# Side-chain swaps in a minibinder against a pyrophosphorylase family protein

The target is a nucleoside-diphosphate-sugar pyrophosphorylase family protein from Pseudomonadota.

Target sequence: MRALLLSAGFGTRLKPITNDTPKCLVEINNKPLLDYWLDSLFEQGIERVLINTHYLSEKVSDHISKSKWREYIDITNEEQLLGTGGTIAKNCDYFLEESFLVAHADNLTRFSLKQFQNAHLSRSDNINITMMTFLTTSPDSCGIVTTNDEGIVMELHEKVKYDAGNIANGAIYILDKIALSKIVSINRTPLDLSTEILPLFLGRINTFFNADYLRDIGNAEALEIAQSDAIKFDLTKIN

Starting binder sequence: MKEILEKMIELIKREVKFVQFLRGLYRELKKENADPKLIEGIRKLIKERTKALIEFQEFVQEERAKL

Folding the sequences together gives this model.
């Protein structure tokens, strides 16, 4: 299985740290966030990773050139931001197998890749996407997910102020070739995965609940909590 | 302890499904304009179980870190 790590964000809410450091290289417990992702994915059996870059792209490329995984990492630099769906569509030929992983690299997380893949492999024929979900304590800053009794996504509530629940979209997915073909067919950039593509797949999205750890590193408060969590839960330990 | 931890993880997953079911029921009861006392009772149950679930997941994360 190949993976796409979405790493092109400016990290504006993490300034001044992100003034000279790309968000994916911000450190948690003295380890770059990107390295948590690369170690987790490669140690659990991902074959190759594609990383998109934009903001401070030379720093990201330089970091990757020093990685022990460097021979298995490909970089696509975006002169103009394509949106998360636009990146998938532009790089559609990268994804050779029936399914591929897509993740926002700005999450700190731990999960079993094998269990996540098994949830996707066991999906009904009409399911094209397996979404990772998690239990959030900050639902108004998340995309809240409601499901039927089979765990199929029925509603998406993006950053709403009303009570829609605490089970949130983790922005980590496995997509099949039908989902990929659909995304390519939209033929538009910029194109956003969570707000423009996922609504087209309601009733066709399976869920995998992450019972371990997932936190969006979106602001200074989240980053501080993640520093403590990485130590408390030993997050450098793979699964 | 590893086998017990796996059961605790399964319990978390089952509780998530149950809370999702309760939220589905809550939405249906509101749509049907059911008795306000019943609607409030389901809302409180969701809140209490969600709080316990958050605390239990954190406990399990801490225990996993010891292995």
């Amino acid at each position: 299985m190949r993976a796409l790590l979405l790493s092109a964000g400016f990290g504006t809410r993490l300034k001044p740290i992100t003034n000279d450091t790309p968000k994916c290289l911000v450190e948690i417990n003295n380890k770059p966030l990107l390295d948590y992702w690369l170690d987790s994915l490669f140690e659990q059996g991902i074959e190759r990773v594609l990383i998109n870059t934009h903001y401070l792209s030379e720093k990201v490329s330089d970091h990757i050139s020093k990685s022990k995984w460097r021979e298995y990492i490909d970089i696509t630099n975006e002169e103009q931001l394509l949106g998360t769906g636009g990146t998938i569509a532009k790089n559609c030929d990268y994804f050779l197998e029936e399914s591929f992983l897509v993740a926002h690299a700005d999450n700190l997380t731990r999960f079993s890749l094998k269990q996540f893949q098994n949830a996707h492999l066991s999906r009904s024929d009409n399911i094209n996407i397996t979404m990772m979900t998690f239990l959030t304590t900050s639902p108004d800053s998340c995309g809240i997910v409601t499901t039927n009794d089979e765990g199929i996504v029925m509603e998406l509530h993006e950053k709403v102020k009303y009570d829609a629940g605490n089970i949130a979209n983790g922005a980590i997915y496995i997509l099949d070739k039908i989902a990929l073909s659909k995304i390519v067919s939209i033929n538009r950039t910029p194109l956003d995965l969570s707000t423009e593509i996922l609504p087209l797949f309601l009733g066709r999205i399976n869920t995998f609940f992450n019972a371990d750890y997932l936190r969006d590193i979106g602001n200074a408060e989240a980053l501080e909590i993640a520093q403590s969590d990485a130590i408390k839960f030993d997050l450098t330990k793979i699964n | 302890m590893k086998e017990i931890l796996e059961k605790m993880i399964e319990l978390i997953k089952r509780e998530v499904k149950f809370v999702q079911f309760l939220r589905g029921l809550y939405r249906e009861l509101k749509k049907e304009n059911a008795d306000p006392k019943l609607i409030e009772g389901i809302r409180k149950l969701i809140k209490e179980r969600t709080k316990a679930l958050i605390e239990f997941q954190e406990f399990v994360q801490e225990e996993r870190a010891k292995l």

All structures and binding outcomes here are computed predictions, not laboratory measurements.

## 1. F21Y, G41A and L53A

Applied to the starting design, which is the reference until a variant improves on it, F21Y, G41A and L53A are predicted to be binding-neutral. In the binder's second helix, Ala53 gives up most of leucine's packing against target Leu135, and position 41 still has no steady partner. In the first helix, Tyr21 grazes target Asp149 as phenylalanine did. Contacts shift elsewhere, with binder Lys13 settling against target Ala211, which may offset the loss.

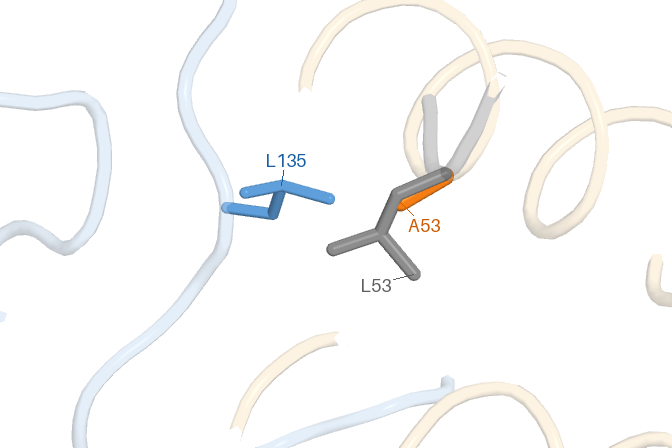
L53A beside target Leu135, with the old side chain gray, the new one orange and the target blue. These views use one predicted model apiece and draw its polar contacts as dashes; a bond that most other predictions lack is treated as absent in the text.

## 2. L53K, I54V and E62F

L53K, I54V and E62F probably impair predicted binding severely. In the reference, binder Leu53 and Ile54 cover target Leu135, and binder Glu62 pairs with target Lys232. The variant cannot be placed reliably, so its contacts are unknown. A charge beside Leu135, a smaller hydrophobic group and a lost salt bridge could each contribute.

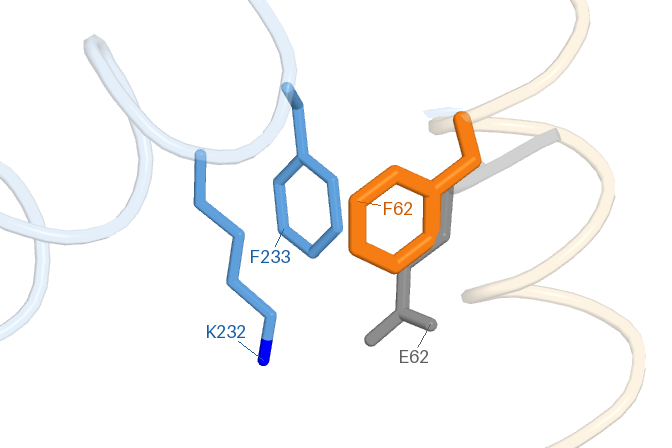
E62F with target Lys232 and Phe233.

## 3. L25I

The L25I variant's predicted affinity seems the same as the reference's. Neither isomer makes lasting contact with the target from this first-helix position, so moving the side chain's branch presumably goes unnoticed at the interface.

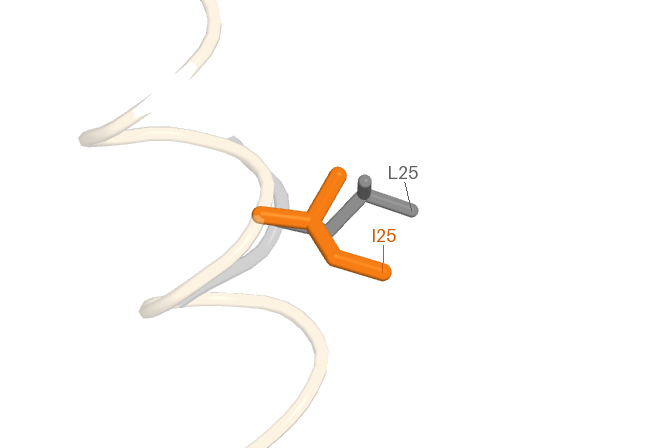
L25I, with no target residue near enough to draw.

## 4. K13N

When K13N goes into the binder, modelled affinity holds. Lysine in the first helix skims target Gln115 and Phe209, while asparagine skims Phe209 and Ala211. The positive charge appears dispensable at this peripheral site.

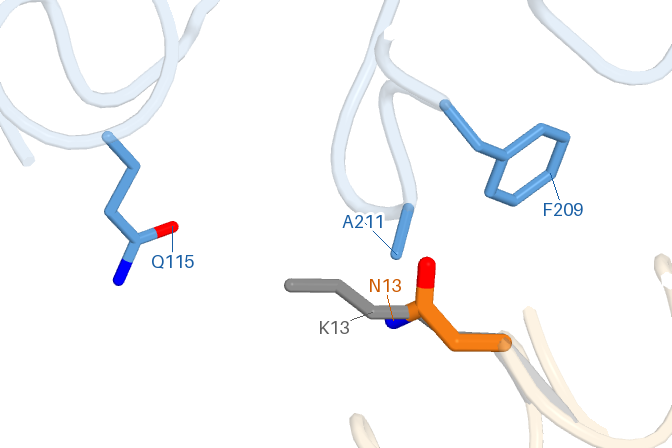
K13N with target Gln115, Phe209 and Ala211.

## 5. I54V

The modelled interface after I54V is plausibly less stable. Valine rests against target Leu135 and Thr137 just as isoleucine does, so the partners alone do not explain the decline. Being one carbon smaller, it may fill the space between them less completely. The reference keeps Ile54.

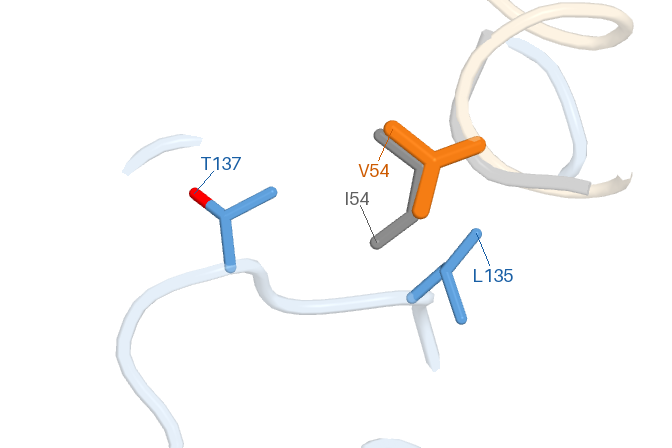
I54V with target Leu135 and Thr137.

## 6. K13L, Q20H and E58L

For K13L, Q20H and E58L, predicted binding persists unchanged from the reference. Binder Leu13 gains packing against target Phe209. Binder Gln20 had a hydrogen bond to the backbone of target Val145 and lay against Ile167, whereas histidine bonds to Asp149 and lies against Thr147. Binder Leu58 forfeits glutamate's salt bridge to target Lys232 and most of its contact with Phe233. Gains and losses may cancel.

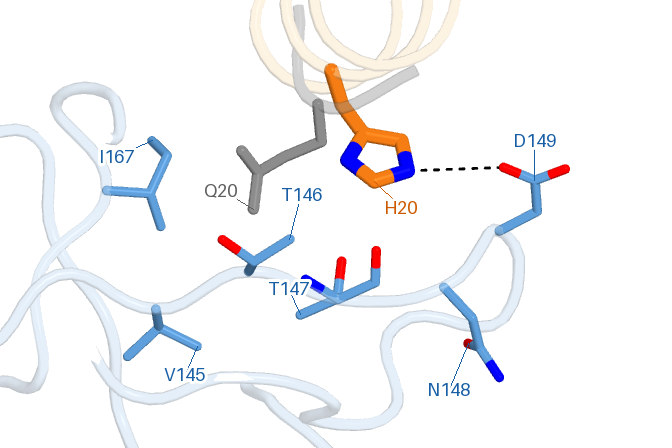
Q20H with target Val145, Thr147, Asp149, Ile167 and their neighbors.

## 7. Q20F, I54K and R64G

Applied to the reference, Q20F, I54K and R64G strongly disfavor predicted binding. No trustworthy pose emerges, leaving only the old contacts as a guide. Binder Phe20 cannot form glutamine's hydrogen bond, and Lys54 brings charge to a site packed against target Leu135. Binder Gly64 removes the salt bridge to target Asp212 and may loosen the second helix. No single swap can be blamed.

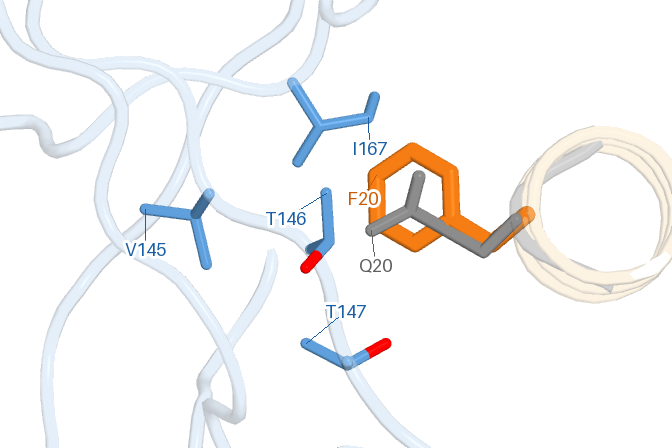
Q20F laid onto the reference's pose, with target Val145, Thr146, Thr147 and Ile167.

## 8. Q20K

Q20K probably makes no difference to predicted binding. Lysine exchanges glutamine's contacts with target Val145 and Ile167 for hydrogen bonds to Thr147 and the Asn148 backbone. This stretch of target seems to offer alternative partners to a flexible polar side chain.

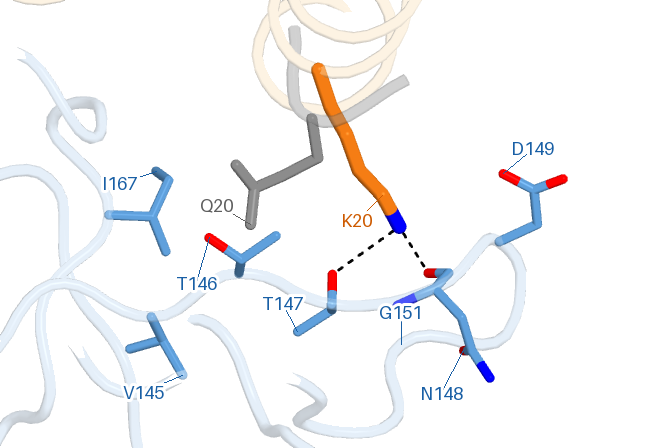
Q20K with target residues including Val145, Thr147, Asn148 and Ile167.

## 9. F21R, E62I and R64K

With F21R, E62I and R64K, predicted affinity appears higher than the reference's. Binder Arg21 forms a salt bridge with target Asp149, which phenylalanine only brushed. Binder Ile62 loses the salt bridge to target Lys232 but offers Phe233 a nonpolar surface. Binder Lys64 behaves like arginine, pairing with target Asp212 while close to the like charge of Arg110.

The new charge pair is an attractive explanation, although no swap is tested alone. This variant becomes the reference.

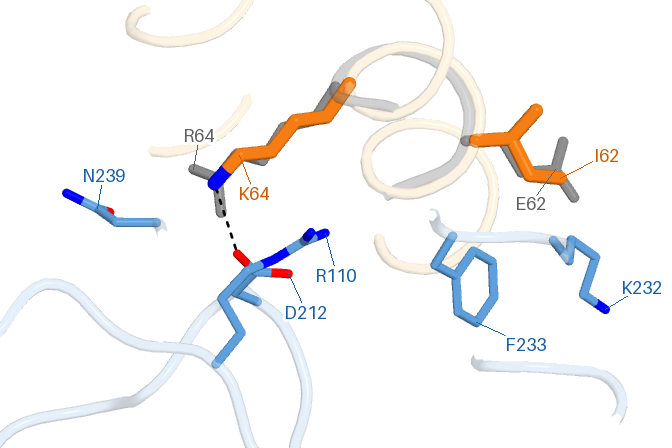
R64K and E62I with target Arg110, Asp212, Lys232 and Phe233.

## 10. R21Y, Y26E and Q61M

When R21Y, Y26E and Q61M enter the binder, computed affinity holds. Binder Tyr21 lies against target Asp149 without a salt bridge, and position 26 stays out of the interface. In the second helix, Met61 keeps glutamine's packing against target Asp212 and Phe233 and also reaches Tyr213. A gain there could mask a loss at position 21. The reference is unchanged.

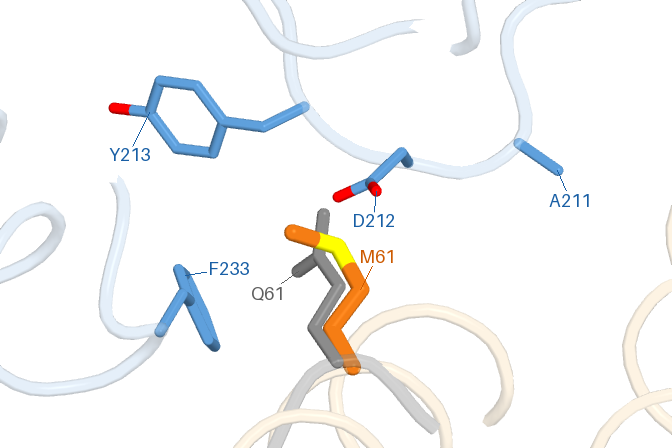
Q61M with target Ala211, Asp212, Tyr213 and Phe233.

## 11. T50H, Q57N and Q61F

After T50H, Q57N and Q61F, the interface is predicted to be far less stable. In the reference's second helix, Thr50 meets target Asn166, Gln57 hydrogen-bonds to the backbone of target Ala211 and Asp212, and Gln61 meets target Asp212 and Phe233. The variant's placement is too uncertain to assign contacts. Asparagine may fall short of that backbone, or either new ring may crowd its site.

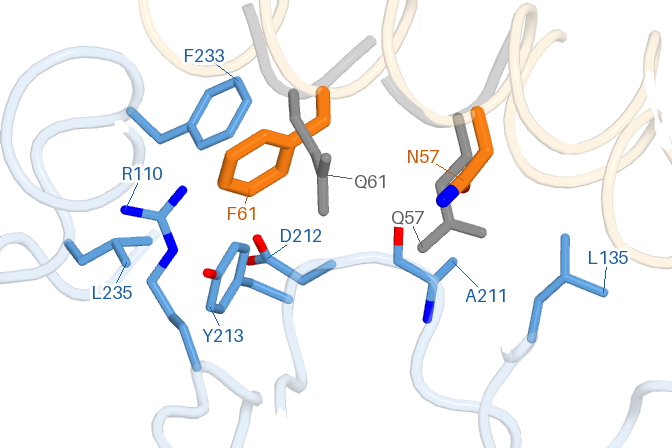
Q61F and Q57N with target residues including Ala211, Asp212, Tyr213 and Phe233.

## 12. Q61L

For Q61L, predicted binding improves on the reference. Leucine retains the contacts with target Asp212 and Phe233 and adds Tyr213. The benefit may come from removing a polar amide beside aromatic rings as much as from extra packing, since burying an amide without a hydrogen-bond partner is costly. Leu61 is carried forward in the new reference.

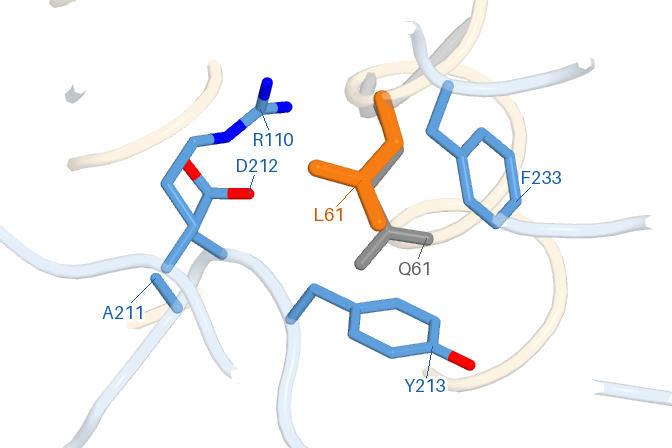
Q61L with target Arg110, Ala211, Asp212, Tyr213 and Phe233.

## 13. R21Y, I54T and E58L

Applied to this reference, R21Y, I54T and E58L are expected to disfavor binding. Binder Tyr21 and Leu58 give up salt bridges to target Asp149 and Lys232, respectively. The smaller, more polar Thr54 scarcely reaches target Leu135 and Thr137. That retreat echoes the cost of I54V alone, although the lost charge pairs may also matter.

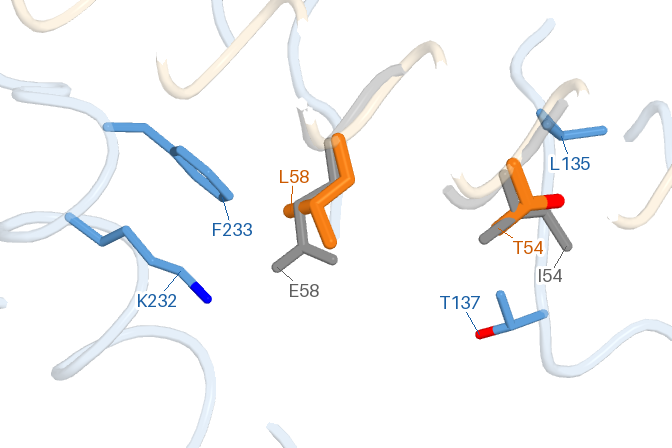
I54T and E58L with target Leu135, Thr137, Lys232 and Phe233.

## 14. R23Q, R27L and L61G

R23Q, R27L and L61G probably leave predicted binding where it was. In the first helix, Gln23 replaces arginine's salt bridge to target Asp163 with a hydrogen bond to its backbone, still lying against Ala164 and Gly165. Binder position 27 remains marginal. Binder Gly61 loses nearly all of leucine's packing, and the contacts do not explain why this costs so little. It would fit the idea that shedding the amide at 61 is what counts.

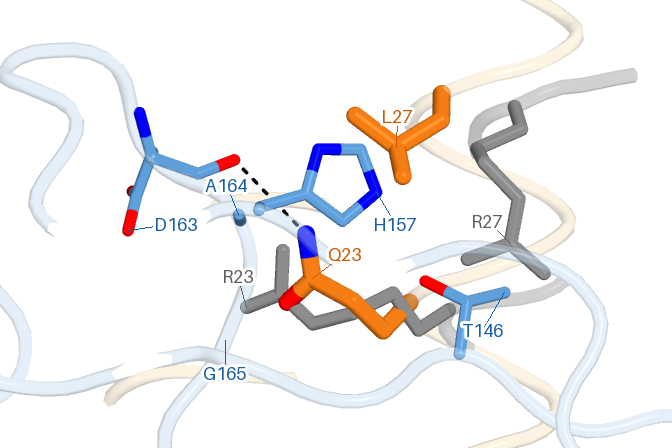
R23Q and R27L with target Thr146, His157, Asp163, Ala164 and Gly165.

## 15. A65H

The A65H variant's computed affinity seems lower than the reference's. Near the end of the second helix, alanine sits against target Phe233, while histidine also reaches Lys232 and Asp234. Wider contact need not mean a better fit: the polar ring may be awkward to bury where a methyl group lets the helix lie close.

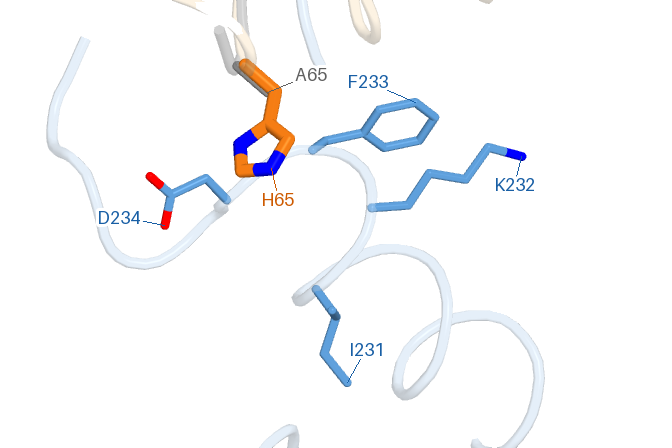
A65H with target Ile231, Lys232, Phe233 and Asp234.

## 16. I12V

When I12V is introduced, predicted affinity holds. Both side chains only graze target Phe209 and Ala211 from the first helix. The trimming that hurts at binder position 54 is tolerated here, presumably because there is little close packing to lose.

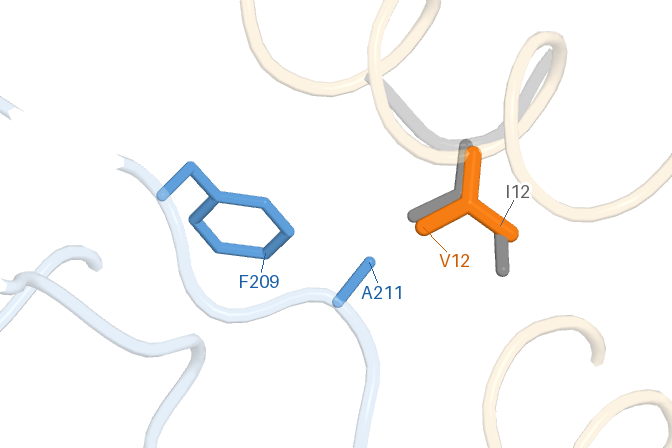
I12V with target Phe209 and Ala211.

## 17. Q20M, L61I and I62E

After Q20M, L61I and I62E, the modelled interface is plausibly as stable as before. Binder Met20 replaces a hydrogen bond to target Thr147 with packing and stays against Ile167. Binder Ile61 loses target Tyr213 but keeps Asp212 and Phe233, while binder Glu62 restores the salt bridge to target Lys232. These effects may be small or may offset one another. The reference stands.

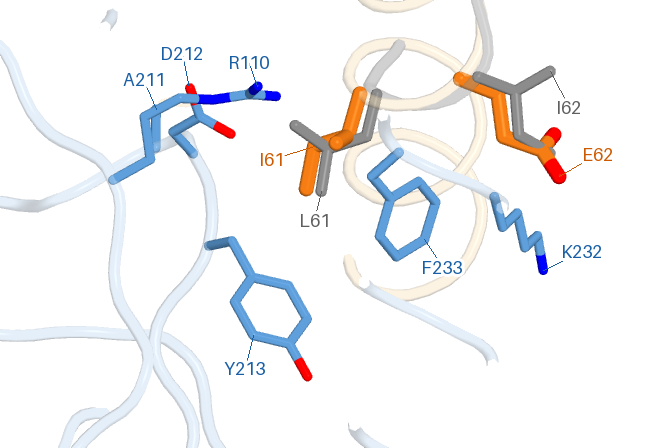
L61I and I62E with target residues including Asp212, Tyr213, Lys232 and Phe233.

## What the target wants from a binder

The best design is variant 12, which carries F21R, Q61L, E62I and R64K. It is predicted to bind far better than the starting design, and its interface is modelled with confidence.

Final binder sequence: MKEILEKMIELIKREVKFVQRLRGLYRELKKENADPKLIEGIRKLIKERTKALIEFQEFVLIEKAKL

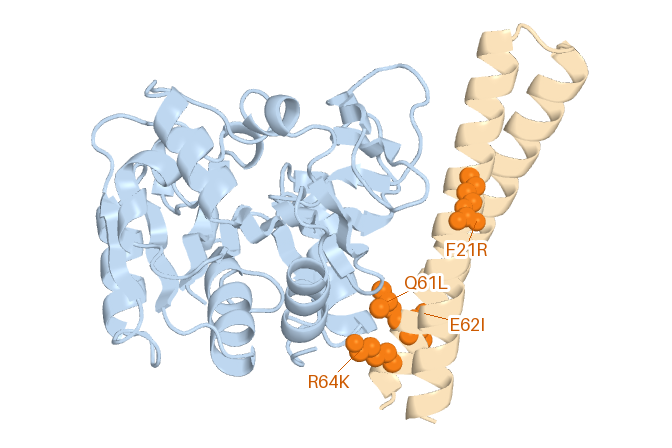
The final complex, with the target pale blue, the binder pale orange and side chains changed from the start as orange spheres.

On the binder's second helix, the predictions favor closely fitted nonpolar side chains. These are isoleucine at 54 against target Leu135 and Thr137, leucine rather than glutamine at 61 beside target Tyr213 and Phe233, and a small alanine at 65 against Phe233. Position 62 appears to accept isoleucine or glutamate. Around them, binder Gln57 bonds to the target backbone, and binder Glu58 and Lys64 pair with target Lys232 and Asp212, though none of these is tested alone.

On the first helix, the favored design keeps Val16 against target Ile167 and Phe209, and offers Arg21 and Arg23 to target Asp149 and Asp163. Neither salt bridge is shown to be essential. Binder positions 12, 13, 20 and 25 tolerate the single swaps tried.

The predictions argue most directly against shrinking binder Ile54 or putting a bulky histidine at 65. With less certainty about the individual causes, they also disfavor combinations that put lysine at 53 or 54, or that shorten Gln57 while adding rings at 50 and 61.